Interviewer: What is the target, and where is the site?

Designer: It is a RidA family protein from the Burkholderia cepacia complex. The site is a mostly helical surface, rich in charged side chains.

Interviewer: Here is the target sequence: MGYARGKRVGNHVFIAGCVASDGSAEVIGSNAYDQTRFIIDKIERYLNELGAELDDVVSTTTHLTGFDHFDGYCRAFSERFGEIRPVNTTVAVASLVDPGHFVEITAIAIVDD

And the starting antibody Fv: VH: EVKLEESGGGLVQPGGSMKLSCAASGFKNGESPFDWVRQSPEKGLEWVAEIFQFDFYIAIHYAESVKGRFTVSRDDSKSSVYLQMNSLRAEDTGIYYCSGNFEKYWGQGTLVTVSA VL: QVVLTQSPGIMSASPGEKVTITCSASSSAFFIYWFQQKPGTSPKLWIYSGITLSSGVPARFRGSGSGTSYSLTISRMEAEDAATYYCQQHEEEYTTFGGGTKLEIK

The two are predicted to dock like this:
Amino acid sequence: MGYARGKRVGNHVFIAGCVASDGSAEVIGSNAYDQTRFIIDKIERYLNELGAELDDVVSTTTHLTGFDHFDGYCRAFSERFGEIRPVNTTVAVASLVDPGHFVEITAIAIVDD
Amino acid sequence: EVKLEESGGGLVQPGGSMKLSCAASGFKNGESPFDWVRQSPEKGLEWVAEIFQFDFYIAIHYAESVKGRFTVSRDDSKSSVYLQMNSLRAEDTGIYYCSGNFEKYWGQGTLVTVSA
Amino acid sequence: QVVLTQSPGIMSASPGEKVTITCSASSSAFFIYWFQQKPGTSPKLWIYSGITLSSGVPARFRGSGSGTSYSLTISRMEAEDAATYYCQQHEEEYTTFGGGTKLEIK
């Protein structure tokens, strides 16, 4: 595949969709709450590598594999983004690329000069 | 500016009732989670209850030690959170804190003493 | 439910000494938070997500650990670090705190 996990263009930082994977074949977290907590920590690390912080996130898109995952996702999202308050789209999708993942989040950050 | 201020504590006899209030300013109305956390010399910090609200969803949870006796509620028109405490016991004695945004923000606490 | 056990319950350290406070979880924990509380004040969030220092926390503090074993470390004790430290974990339906570690200056 020819995509980057994160890319910076000027003051705009784009993070590709993240799922709860640490690079192994195993899913990290048995529910959407734990998967979302892992995902947001992962997004923060990619942002930091590109000179941005979680506070710089202005937009997120979330894919769930069903709305029975919404409560756990929403709680974990609120733990980290409740004060940052990026714009968000959350939808349910038929499936994600890898089985066992309930949540995928992509993010866009803008760093102020 | 975020501020939390508890009130309503005092002396109460075992089996009695008391209602605590938390004035919560600087939070987005209806979207912040709030918790009650208490503290005693014997147990240190002990989570008591939470009220979480996001969009149309309300989730309320209680510690097992208070379930059935305590009720948490919120009134967004008054920017306030409440803890109704019934069937109070000596072990409920402590300083009660209102906290917001998953314990990021804390009030100064209000003392509740349950004693004969 | 997950139980957090802190060790030691109370300890003393001289200025400049390295301090380590531990927090053990009864089952694998995902993220551990640390709070500092001084007498007569409310707790303050000190370390979140196990490793990130809250704004204004001195760089001599460090959080580490994974699974069931976590620690808070002060590389060089200072008098202002004397306080009670609590670990905490959020779960979806409850929150739990450790029993606290009272750190005193010698």

How should I read your answers?

Designer: Every structure is a computed prediction, and every outcome a computed assessment of its interface, not a measurement. HC and LC mark the antibody's heavy and light chains; other residues are the target's. Numbering runs sequentially along each chain, not by an antibody scheme.

Interviewer: The first round is HC S32T, in CDR-H1. Is it worth pursuing?

Designer: No, it is predicted to bind worse. HC S32 has no steady target contact, and with threonine the complex cannot be placed reliably, so the contacts offer no explanation. Serine stays.

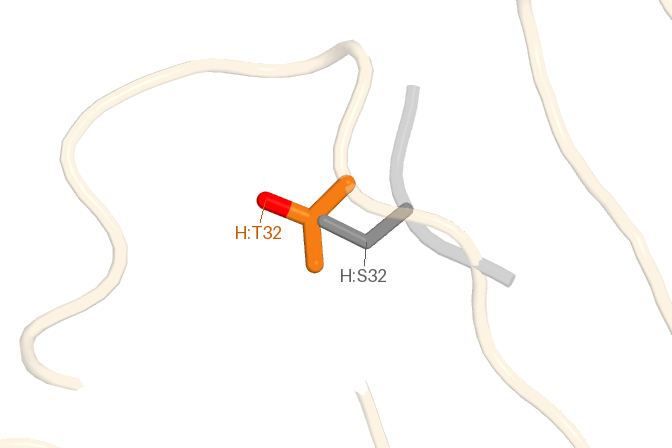
HC S32T, with the old side chain gray and the new one orange; target residues, blue in these close-ups, are too distant to appear. The close-ups each come from a single predicted structure, whose polar contacts are dashed; only those that persist from model to model count as bonds in the text.

Interviewer: Rank LC F31Y, in CDR-L1, against the best design so far.

Designer: The variant appears stronger in the prediction. Phenylalanine rests against R37 and D41. Tyrosine keeps the R37 contact and hydrogen-bonds to D41, so its hydroxyl probably gives that carboxylate a suitable partner. The change is carried forward.

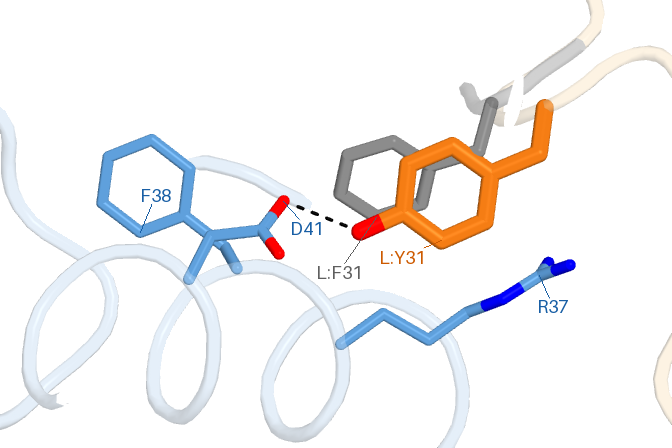
LC F31Y with target R37, F38 and D41.

Interviewer: Would you expect HC E31D, in CDR-H1, to destabilise the complex?

Designer: No, predicted stability stays about the same. Either acid forms a salt bridge with R85, so the shorter reach seems tolerable. HC Y57 picks up contact with C74, to no clear benefit, and glutamate stays.

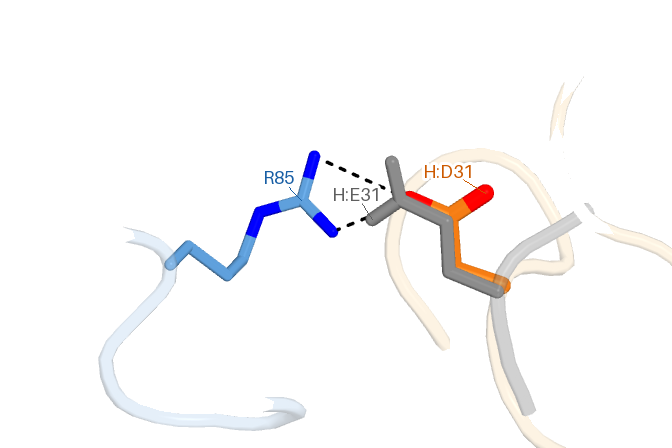
HC E31D with target R85.

Interviewer: Does LC E92D, in CDR-L3, favour binding or disfavour it?

Designer: The prediction disfavours it. Glutamate lies against target Y33 and G72 and hydrogen-bonds to the G72 backbone. Aspartate retains only the contact with target Y33. The charge is unchanged, so I suspect it is simply too short. It is dropped.

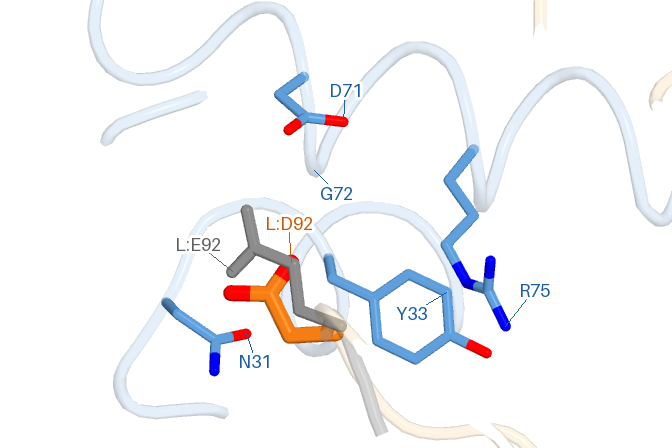
LC E92D with target N31, Y33, D71, G72 and R75.

Interviewer: I wonder whether LC Y31G makes this a weaker binder.

Designer: Yes, a weaker one in the model. Tyrosine packs against R37 and hydrogen-bonds to D41, whereas glycine only grazes R37. Without a side chain, it can supply neither the ring's surface nor the hydroxyl. Tyrosine stays.

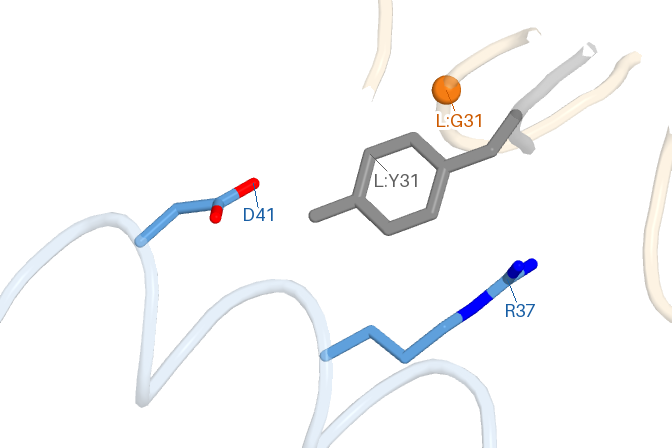
LC Y31G with target R37 and D41.

Interviewer: Is HC E31Q worth pursuing for binding?

Designer: Yes, it is predicted to bind better. The salt bridge with R85 gives way to a hydrogen bond with E83. Elsewhere, the HC N29 backbone bonds to R85, HC Y57 bonds to D71, and LC Y31 meets E79.

Interviewer: Why would giving up a salt bridge help?

Designer: Glutamate and aspartate both pair with R85, but would repel E83. A neutral amide can donate a hydrogen bond to it, which may let the antibody settle into a better position. This becomes the best design so far.

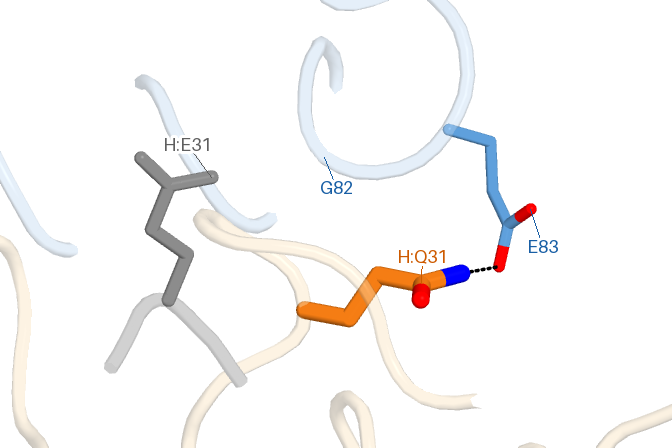
HC E31Q with target G82 and E83, the old binder laid onto the new pose.

Interviewer: How does LC F30L, in CDR-L1, rank against that design?

Designer: The reference is predicted to bind more strongly. Phenylalanine covers D34, R37 and F38, while leucine reaches only D34. New contacts form, including HC F54 with F77, but the bonds from HC N29 to R85 and HC Q31 to E83 disappear. The patch seems to need a broad ring, so phenylalanine stays.

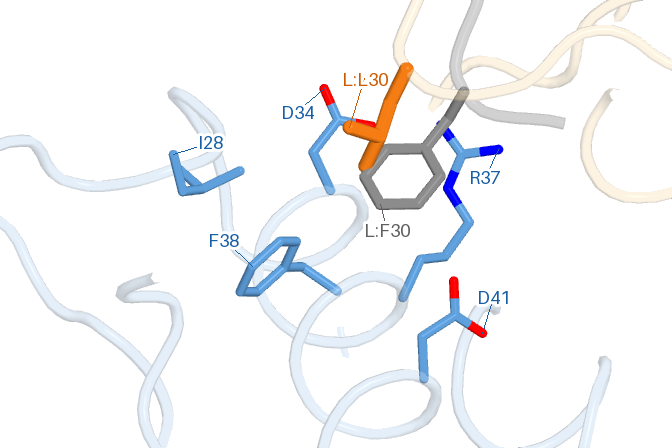
LC F30L with target I28, D34, R37, F38 and D41.

Interviewer: Would you expect HC K104M, in CDR-H3, to destabilise the complex?

Designer: Yes, the model suggests it does. Lysine forms a salt bridge with E83; methionine, similar in size but uncharged, finds no lasting contact. CDR-H1 also loses contacts with E83 and R85. The positive charge probably helps anchor this region, and it is kept.

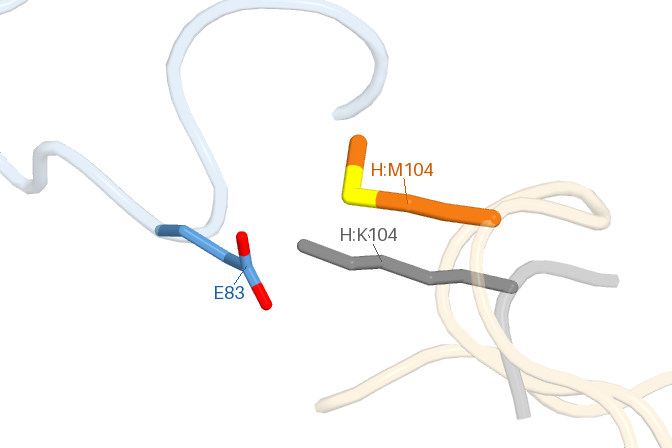
HC K104M with target E83.

Interviewer: Does LC Y33F, in CDR-L1, favour binding or disfavour it?

Designer: It disfavours predicted binding. LC Y33 hydrogen-bonds to E79, and phenylalanine, lacking the hydroxyl, has no consistent target contact. LC Y31 loses E79 too, and HC Q31 loses its bond to E83. The ring alone seems insufficient, so tyrosine stays.

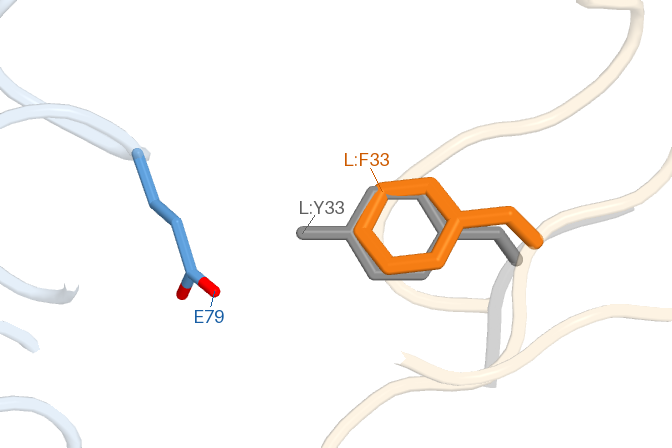
LC Y33F with target E79.

Interviewer: And does LC Y33W make it a weaker binder?

Designer: Yes, weaker by prediction. Tryptophan makes no steady contact in place of the E79 bond, and LC Y31 again loses E79. Its ring nitrogen can donate a hydrogen bond, but from a different position. Both substitutions suggest that E79 needs a donor where tyrosine puts it, so tyrosine remains.

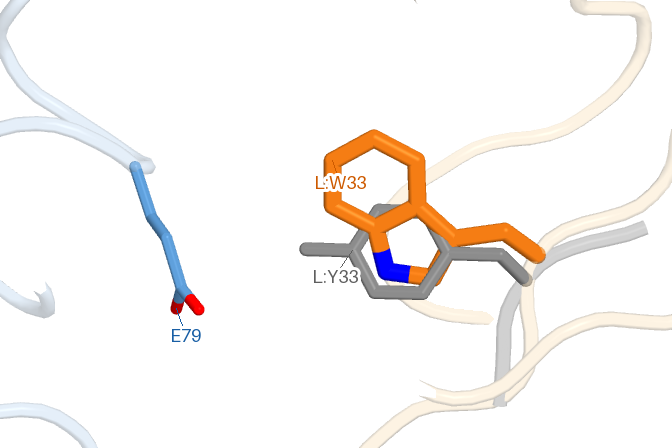
LC Y33W with target E79.

Interviewer: Is HC F102Y, in CDR-H3, worth pursuing?

Designer: No, it is expected to bind worse. Phenylalanine sits against R75, S78 and E79, and tyrosine loses S78. Despite gains elsewhere, such as LC Y33 bonding to R37, HC F52 also loses S78, and HC Q31 and HC N101 lose their bonds to E83. The hydroxyl may crowd a snug fit, and phenylalanine is kept.

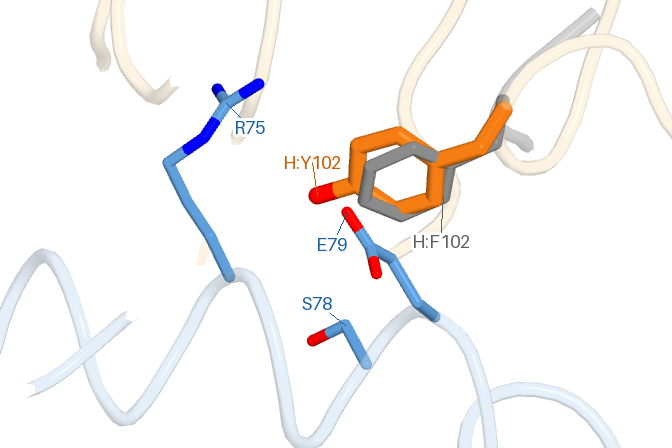
HC F102Y with target R75, S78 and E79.

Interviewer: Rank HC N101K, also in CDR-H3, against the best design so far.

Designer: The reference is stronger in the model. Asparagine hydrogen-bonds to E83, and lysine instead lies against it and forms a salt bridge. A few contacts appear elsewhere, but HC K28 and HC N29 lose R85, and HC Q31 loses its E83 bond. The new ion pair may come at the cost of CDR-H1's fit. It is dropped.

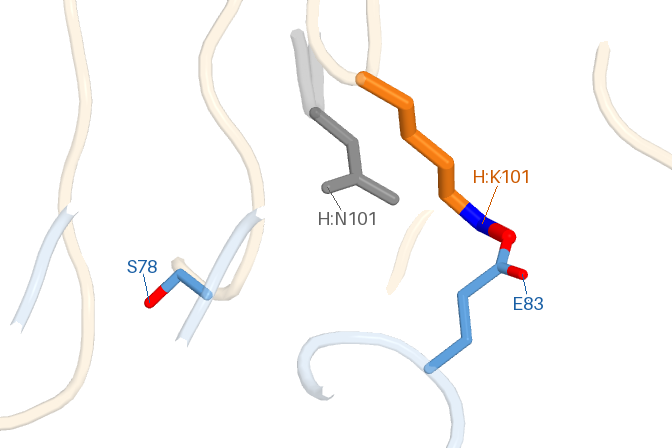
HC N101K with target S78 and E83.

Interviewer: Would you expect LC Y31F to destabilise the complex?

Designer: Yes, it is predicted to be far worse. In the current design, tyrosine rests against R37, D41 and E79, and hydrogen-bonds to D41, R80 and the R37 backbone. With phenylalanine, no trustworthy arrangement of the complex emerges, so the details are uncertain. The starting design does accommodate phenylalanine here, which suggests that the pose has come to depend on the hydroxyl. Tyrosine stays.

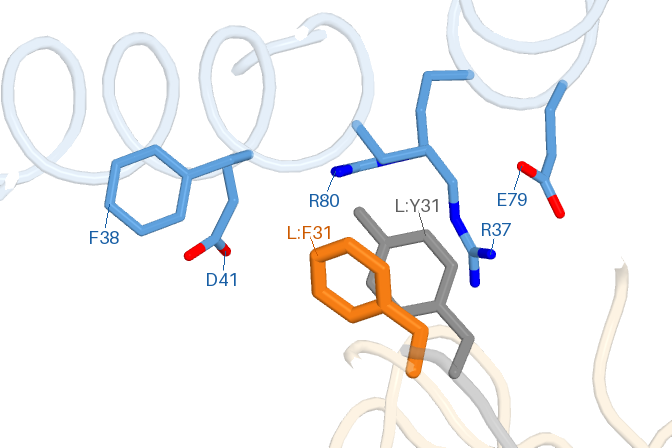
LC Y31F with target R37, F38, D41, E79 and R80.

Interviewer: Does HC N101H favour binding or disfavour it?

Designer: The prediction favours it. Histidine trades asparagine's hydrogen bond to E83 for packing against G82 and E83. HC Q31 now also leans on E83, and the backbones of HC G30 and HC S32 bond to S78. I infer that a compact ring fits here while letting CDR-H1 draw closer, unlike the long lysine. It is carried forward.

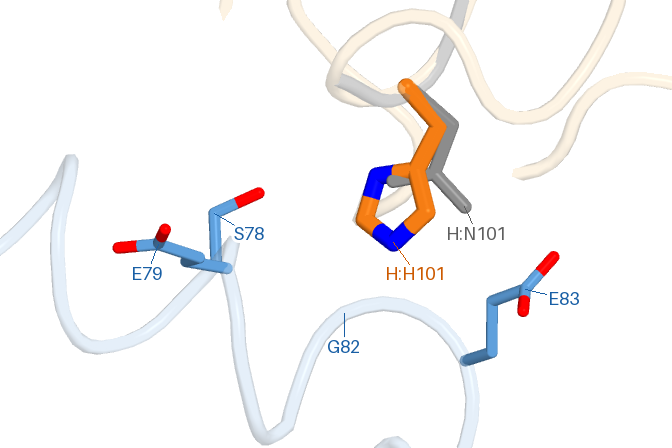
HC N101H with target S78, E79, G82 and E83.

Interviewer: I wonder whether LC E92P makes this a weaker binder.

Designer: Yes, it is modelled as weaker. Like aspartate, proline keeps only the contact with target Y33. Glutamate's contacts with G72 and its backbone bond to R75 go. Some light-chain contacts appear, but HC G30 loses S78 and HC Q31 loses E83. Reach again seems to matter, and proline may also constrain the loop. Glutamate stays.

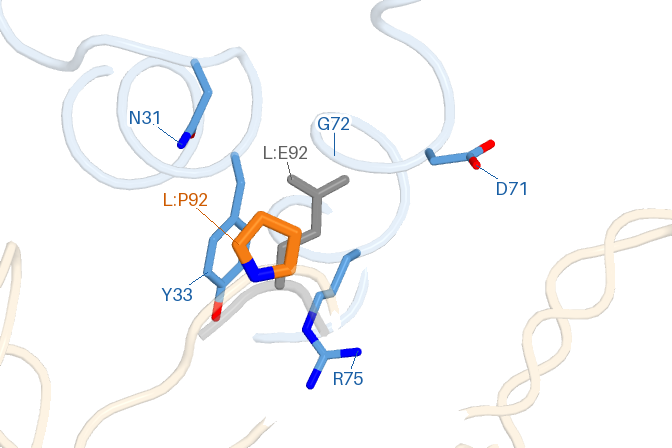
LC E92P with target N31, Y33, D71, G72 and R75.

Interviewer: Which design comes out best overall?

Designer: The one carrying LC F31Y and HC E31Q/N101H. Its predicted binding is far better than the starting design's, and its modelled interface is confident.

Its sequence is: VH: EVKLEESGGGLVQPGGSMKLSCAASGFKNGQSPFDWVRQSPEKGLEWVAEIFQFDFYIAIHYAESVKGRFTVSRDDSKSSVYLQMNSLRAEDTGIYYCSGHFEKYWGQGTLVTVSA VL: QVVLTQSPGIMSASPGEKVTITCSASSSAFYIYWFQQKPGTSPKLWIYSGITLSSGVPARFRGSGSGTSYSLTISRMEAEDAATYYCQQHEEEYTTFGGGTKLEIK

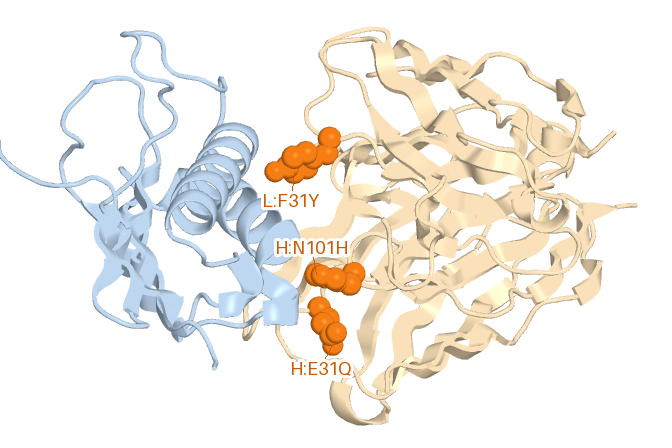
The final complex, with the target pale blue, the binder pale orange and side chains that differ from the start as orange spheres.

Interviewer: So what does this target want from a binder?

Designer: The predictions favour tyrosine hydroxyls facing its acids, with LC Y31 at D41 and LC Y33 at E79. They favour phenylalanine at LC 30, over D34, R37 and F38, and at HC 102, against R75, S78 and E79. Around E83, they prefer a positive charge at HC 104, a neutral amide at HC 31 and histidine at HC 101. LC 92 does best with glutamate's reach to G72.

CDR-H2 adds a salt bridge from HC E50 to R75, and aromatic contacts from HC F52, HC F54 and HC Y57, while HC Y105 bonds to E83, though no round tests those positions.

The predictions argue against removing those tyrosine hydroxyls, shrinking LC 30 or LC 92, uncharging HC 104, or placing tyrosine at HC 102 or, less certainly, threonine at HC 32. They also caution against chasing salt bridges: HC 31 fares better without one, and the one from lysine at HC 101 accompanies a worse overall fit.